The target is an autophagy-related protein from flowering plants (Mesangiospermae).

Target sequence: MAKSSFKVEHPLERRQAESSRIREKYPDRIPVIVERAEKSDISDIDKKKYLVPADLTVGQFVYVVRKRINLSAEMAIFVFVRNILPPTAALMSAIYEENKDEDGFLYMTYSGENTFGFLELGN

Starting nanobody, numbered sequentially along the chain: QVQLVQSGGGLVQAGGSLRLSCAASVRMDDIITIGWYRQAPGKQRELVADINFLGSTNYADSGKGRFTISRDNAKNTVYLQMNRLKPEDTAVYYCHAEFVLMDLPPAWGQGTQVTVSS

Modelled complex:
């Protein structure tokens, strides 16, 4: 199972401290780590750390990710939380409360392919 | 470190028009919401209008129907067209942006005076 590069680069205590400070300063925002799925051929994202309005939907945030990687309108992107595609109409705040990591960040991975069954088996 | 550089404003007679501009030092793709607040002497800063990354606009009642916010992504610039100005629109207008990246704190422009004479 591939480990998040953000988790590799930063010890848990440091990640917890950062998320706690951010949540105190911006209580209406969701701290999110966005990374490309391992072995995806889609463009890599240049920045990992995001601060997202709590009332944004998953679908609206996927649009943000598309713009960051400059993905053409005809190309598909799939954004996973814990290897599962969340409903696009779900609020980021709801996804966060159900899926936040012990470090206080929500981790999302994106891929150009819907590998739902394979990701569950390979992780 | 994000800079919001405002232009426009000035003195205008009641009924007149002004167009405010706010140029961002970052791409529009980095911005969740950008718009204007205003502050009249002795009053709190209040929202005037904003536009989000989806193009959805929000207007305060005080300027609704008279003010139009728009953006030009190629120029990283947002505009506030203010028509049929009233003396009560007199205030310092501040551009404000919130960003999607955690490392970019919200930013304010330098402010521009709008004075509407009767």
């Amino acid at each position: 199972m591939a480990k998040s590069s953000f988790k590799v680069e930063h010890p848990l205590e440091r990640r917890q401290a950062e998320s706690s400070r951010i949540r105190e300063k911006y209580p209406d925002r969701i701290p999110v780590i966005v990374e490309r799925a391992e072995k995806s051929d889609i463009s890599d994202i240049d920045k990992k750390k995001y601060l997202v309005p709590a009332d944004l939907t998953v679908g609206q945030f996927v649009y943000v990710v598309r713009k960051r990687i400059n993905l053409s309108a005809e190309m598909a992107i799939f954004v996973f939380v814990r290897n599962i595609l969340p409903p696009t109409a779900a609020l980021m705040s709801a996804i966060y409360e159900e899926n936040k990591d012990e470090d206080g960040f929500l981790y999302m991975t994106y891929s150009g392919e819907n590998t739902f069954g394979f990701l569950e088996l390979g992780n | 470190q994000v800079q919001l550089v405002q232009s426009g404003g000035g003195l205008v007679q009641a009924g007149g028009s002004l167009r405010l501009s706010c140029a961002a030092s970052v791409r529009m793709d980095d911005i969740i919401t950008i718009g204007w607040y205003r502050q009249a002497p002795g009053k709190q800063r209040e929202l005037v209008a904003d536009i989000n990354f989806l193009g959805s606009t929000n207007y305060a009642d005080s300027g609704k129907g008279r003010f139009t916010i728009s953006r030009d992504n190629a120029k990283n610039t947002v505009y506030l067209q203010m028509n049929r100005l009233k003396p009560e629109d007199t205030a310092v207008y501040y551009c404000h942006a919130e960003f999607v990246l955690m490392d970019l704190p919200p930013a304010w422009g330098q402010g521009t005076q709008v004075t509407v004479s009767s």

All structures and binding effects described here come from computation, and none has been measured.

What happens when the binder's CDR3 loop takes F99M and D103G? The predicted loss is large, so the starting design remains the baseline. Before the edits, F99 makes a backbone hydrogen bond to target R29, and D103 forms a salt bridge with target K49, despite lying near the like-charged E18. Afterward, the model cannot place the binder reliably. Glycine removes a charge and may loosen the loop, but neither edit is tested alone.

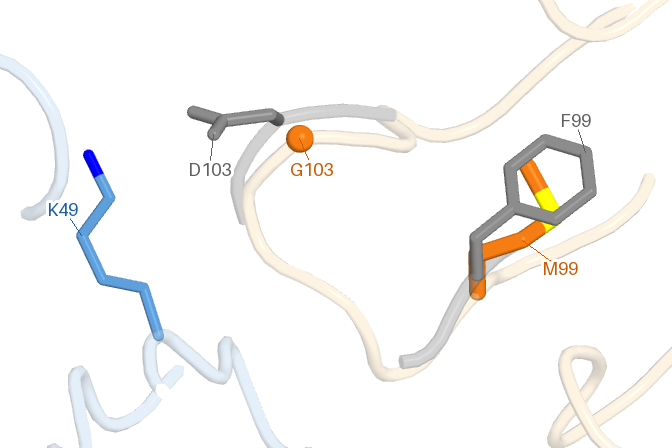
F99M and D103G near target K49, with old side chains gray, new ones orange and target residues blue. Throughout, dashed lines are the polar contacts of just the one model drawn; the text goes by what most predictions agree on, which may be fewer bonds.

How do D30E in CDR1, L54I in CDR2 and V100P in CDR3 compare? The design ranks about the same, and the baseline stands. E30 gives up the salt bridge to target R68, while I54 rests against target Q60 as leucine did. P100 retains target V64 and the backbone hydrogen bond with L51, but leaves Y50. The contacts do not explain why these losses cost so little.

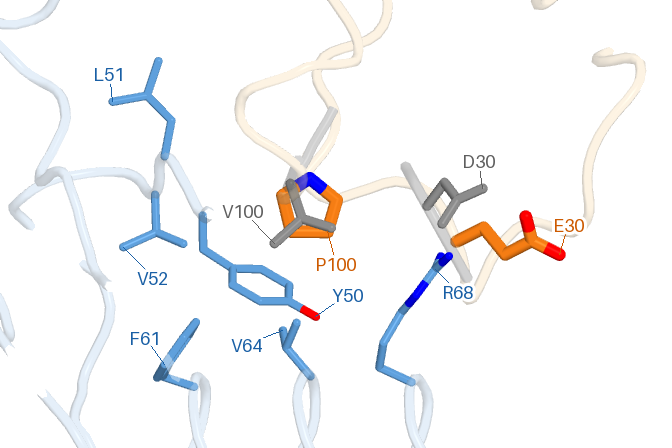
V100P and D30E with target Y50, L51, V64 and R68.

What does the binder make of I32F, V100W and M102L? It is more likely to bind, by the model, and this step becomes the baseline. In CDR1, F32 takes over isoleucine's contact with target P53. W100 keeps valine's contacts and extends to target V52 and L56. L102 holds target I22, Y50 and K49, including the backbone bond to K49, but sheds P31, L51 and F105. Binder D29 and L54 also stop packing against target K67 and Q60. Tryptophan's broad ring plausibly covers more nonpolar surface, though the credit belongs to the edits as a group.

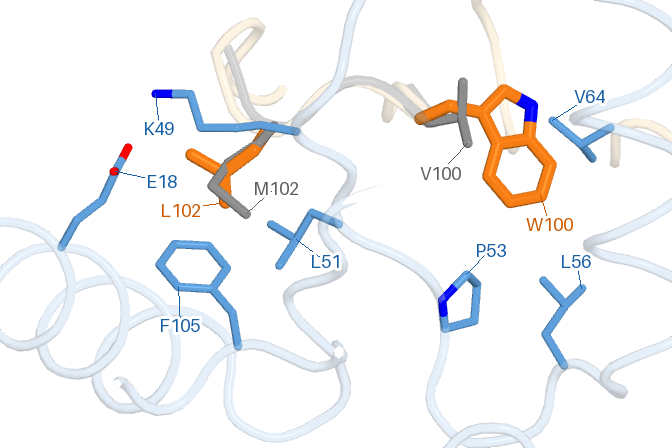
M102L and V100W among target K49, L51, P53, L56, V64 and F105.

Where do D29A and D30T in CDR1 leave the design? The predicted effect is neutral, and neither edit is kept. In the baseline, these aspartates form salt bridges with target K67 and R68. A29 instead lies against K67, and T30 hydrogen-bonds to R68. Uncharged contacts can apparently stand in for the charge pairs here.

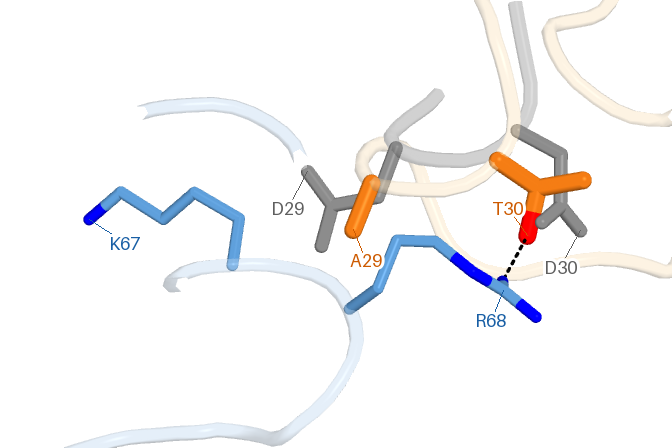
D29A and D30T beside target K67 and R68.

What follows from L101I, L102F and D103I, all in CDR3? The design ranks far lower and is set aside. In the baseline, L101 sits against target K47 and Y50, L102 meets I22, K49 and Y50, and D103 pairs with K49. The edited binder has no dependable docked position. Altered side-chain shapes or the missing charge could each be responsible.

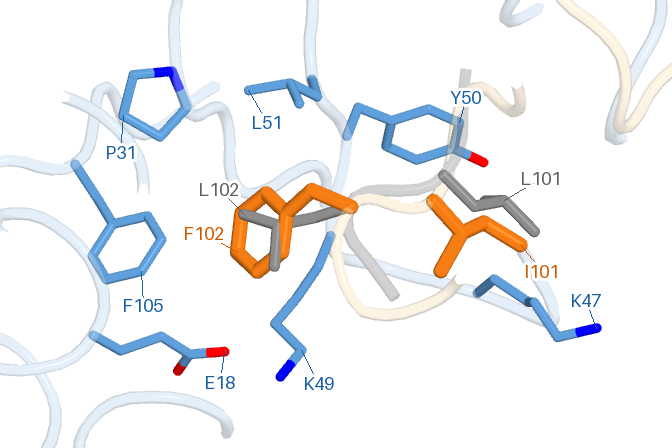
L102F and L101I near target P31, K47, K49, Y50 and L51.

How does the binder fare with T33K in CDR1 and L101F in CDR3? The result is a predicted gain, and both edits enter the baseline. Position 33 has no consistent target contact before or after. F101 keeps target K47 and Y50 and adds R68. Nearby, binder D29 gains a backbone hydrogen bond to R68, and L102 trades target Y50 for E18. An aromatic ring suits the long stems and positive ends of lysine and arginine, making F101 the likelier contributor, although T33K could act indirectly.

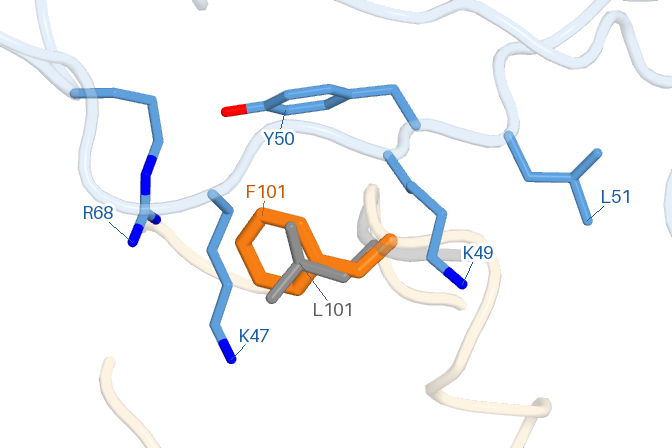
L101F with target K47, Y50 and R68.

What is the effect of E98A, F101M and L102V in CDR3? It is strongly negative in the prediction, so the baseline holds. Alanine removes E98's salt bridge and only grazes target R29. M101 has the same partners as phenylalanine. V102 keeps the backbone bond to target K49 but exchanges E18 and F105 for Y50 and L51. Binder D29 loses its backbone bond to target R68, and W100 loses V52. The missing charge pair and the shorter side chain at 102 are both plausible causes.

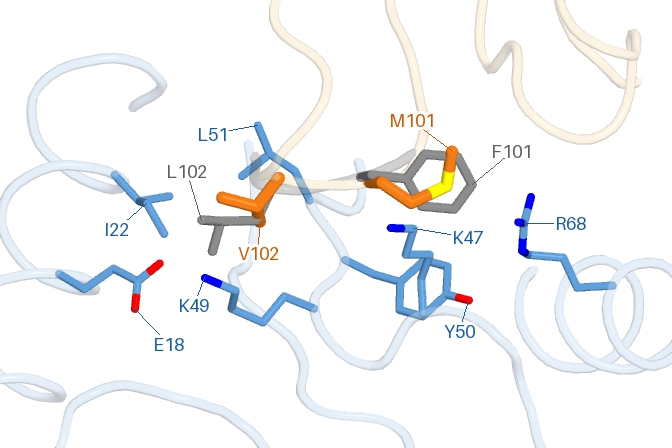
L102V and F101M among target I22, K47, K49, Y50 and R68.

How do D29G, F99H and L102I play out? The binder is much less likely to bind, by the model, and the edits are dropped. G29 forfeits the salt bridge to target K67 and the backbone bond to R68. H99, like phenylalanine, only skims target R29 and L51. I102 swaps target E18 and F105 for P31, Y50 and L51, while binder F32 gains target R29. A more flexible CDR1 or branching close to the backbone at 102 may outweigh the added contacts.

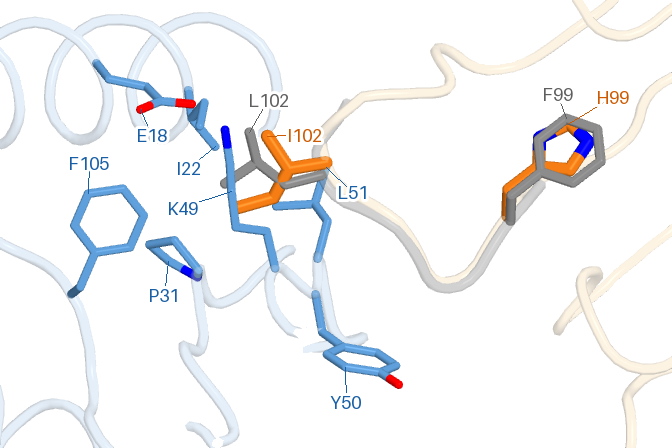
L102I and F99H near target I22, P31, K49, Y50 and L51.

What comes of F32L, W100I and L102E? This step ranks far worse and is not carried forward. L32 still meets target P53, and I100 trades target L56 for F61. E102 loses the backbone bond to target K49 and brings a negative charge near E18. Binder D29 packs against target K67 but loses its R68 bond, while L54 gains Q60 and Y63. A carboxylate probably fits poorly between nonpolar I22 and L51, with another acid nearby, though the smaller residues at 32 and 100 may also matter.

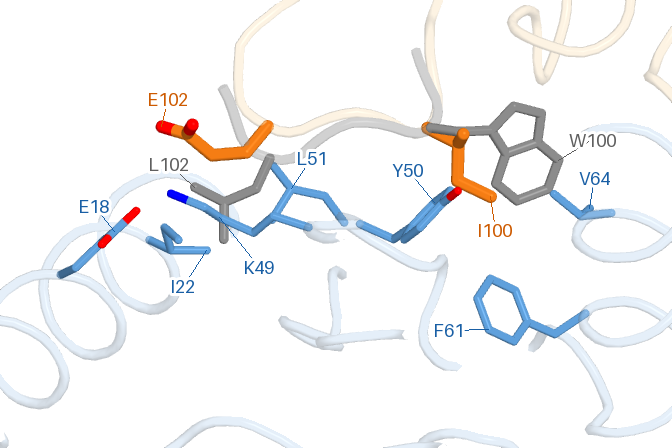
W100I and L102E with target E18, I22, K49, L51, F61 and V64.

What about F53Y in CDR2 together with F101H? The design ranks lower, leaving the baseline in place. Y53 preserves phenylalanine's contacts with target L56, Y63 and V64, and binder L54 picks up Y63. H101 retains target K47 and Y50 but no longer reaches R68, and binder D29 loses its salt bridge to K67. The smaller, more polar histidine may suit this basic patch less well, although tyrosine's added hydroxyl could also carry a cost.

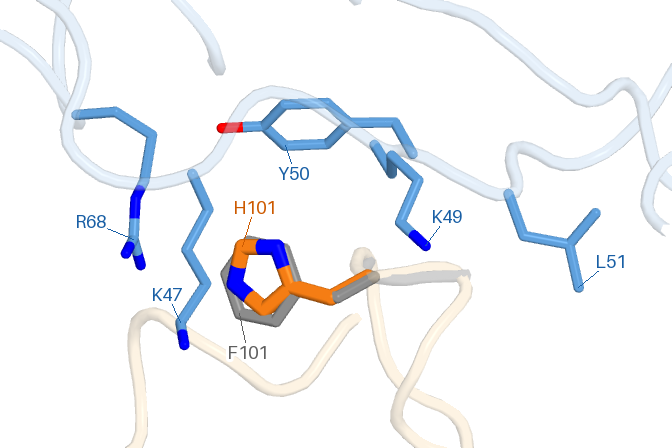
F101H beside target K47, Y50 and R68.

How does the model judge D29E, F53L and L102D? It predicts a loss, and the baseline is unchanged. E29 keeps the backbone bond to target R68 without the K67 salt bridge. L53 holds target V64 but leaves L56 and Y63. D102 replaces the backbone bond to target K49 with a salt bridge, while sitting near acidic E18. Elsewhere, binder R27 pairs with target D46 and L54 gains Q60 and Y63, but W100 loses V52 and F101 loses R68. The new charge pairs seem unable to repay the lost packing and backbone bond.

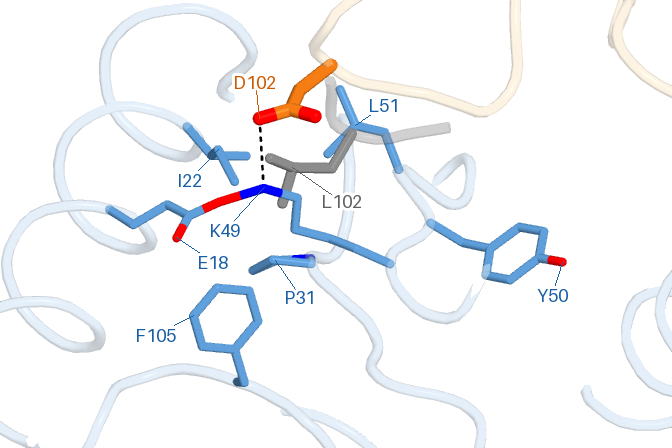
L102D among target E18, I22, K49 and L51.

Where does the pair D29G and D30S rank? It ranks much lower than the baseline and is discarded. The salt bridges to target K67 and R68 disappear, along with the backbone bond to R68, and both new residues merely brush that arginine. Alanine and threonine were tolerated on an earlier baseline while keeping contact with these residues. That suggests CDR1 needs some hold on this helix, charged or not, and glycine's flexibility may add to the cost.

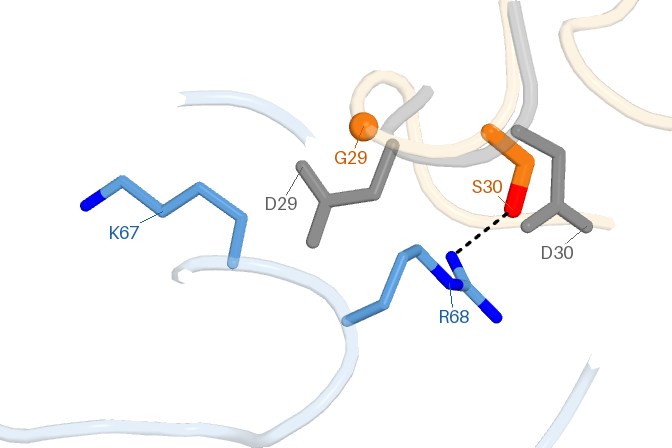
D29G and D30S near target K67 and R68.

What do F53M, F101R and P105L do? They bring a large predicted loss and are not kept. In the baseline, binder F53 covers target L56, Y63 and V64, F101 meets K47, Y50 and R68, and binder P105 lightly touches Y26. No trustworthy complex emerges after the edits. Arginine at 101 could be repelled by target K47 and R68, but the step also removes a CDR2 ring and a loop-stiffening proline.

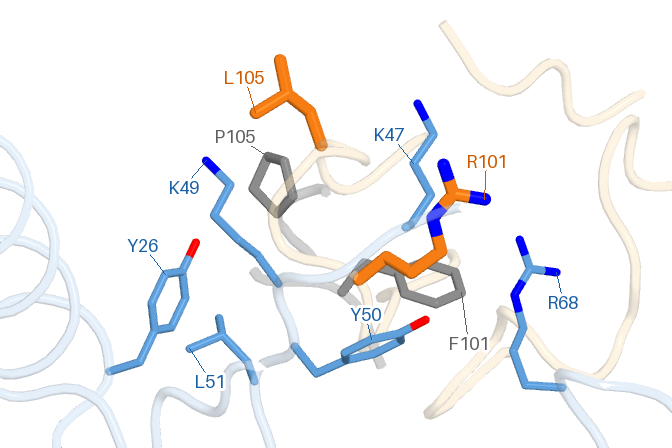
F101R and P105L near target Y26, K47, Y50 and R68.

What if valine goes in through F32V, W100V and L102V? The predicted effect is sharply negative, and the baseline stays. The model finds no convincing placement, so the former packing of F32 on target P53, W100 around V64 and L102 near I22 cannot be traced. Shrinking these side chains together probably leaves too little nonpolar contact. The starting design docks with V100, so that residue alone is an unlikely explanation.

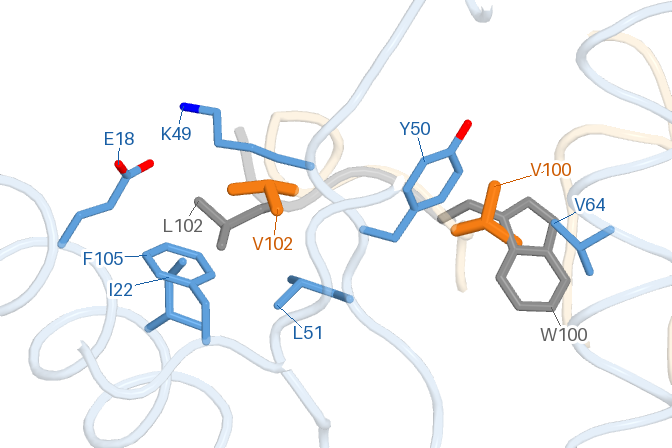
L102V and W100V with target I22, K49, Y50, L51 and V64.

How does CDR3 respond to F99L, L104E and P106A? The design ranks higher, and all these edits join the baseline. L99 makes a backbone hydrogen bond to target R29, which F99 only grazed. Position 104 has no stable target contact either way. A106 largely releases target Y26, which binder P105 now packs against. Binder F32 also gains target R29, and W100 gains P53. The loop may settle into a better fit, but no single edit can be credited.

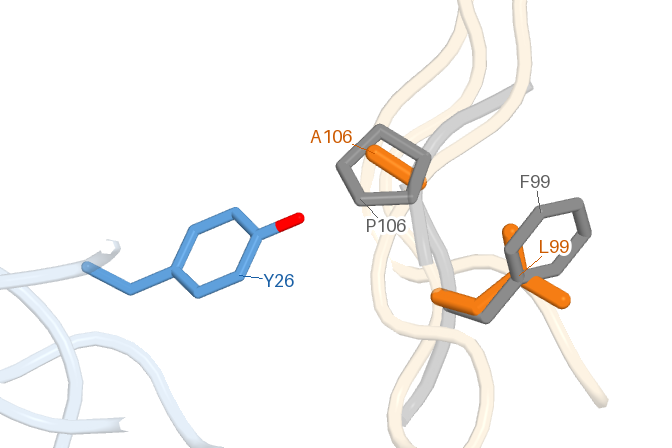
F99L and P106A with target Y26.

The best design overall carries I32F, T33K, F99L, V100W, L101F, M102L, L104E and P106A. It ranks far above the start, with a confidently predicted interface.

Final sequence: QVQLVQSGGGLVQAGGSLRLSCAASVRMDDIFKIGWYRQAPGKQRELVADINFLGSTNYADSGKGRFTISRDNAKNTVYLQMNRLKPEDTAVYYCHAELWFLDEPAAWGQGTQVTVSS

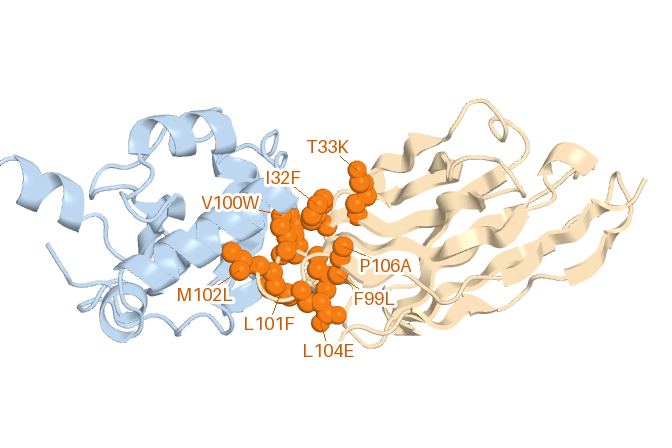
The final complex, with the target pale blue, the binder pale orange and side chains that differ from the start as orange spheres.

The predictions favor a CDR3 that lies along the target's strand, with backbone hydrogen bonds from binder position 100 to L51 and from 102 to K49. They favor tryptophan at 100 over target Y50, V52, P53, L56 and V64, phenylalanine at 101 against K47, Y50 and R68, and leucine at 102 near I22 and F105. Supporting these, binder F32 covers target R29 and P53, binder F53 covers L56 and V64, L99 bonds to R29, and P105 meets Y26.

Around this nonpolar core, the best design keeps binder D29, D30 and D103 paired with target K67, R68 and K49, although A29 with T30 is tolerated. The predictions disfavor designs with glycine at 29, acids or beta-branched residues at 102, histidine or arginine at 101, or loss of the acid at 98 or 103. Each of those edits comes with others, so these cautions are inferred from combinations.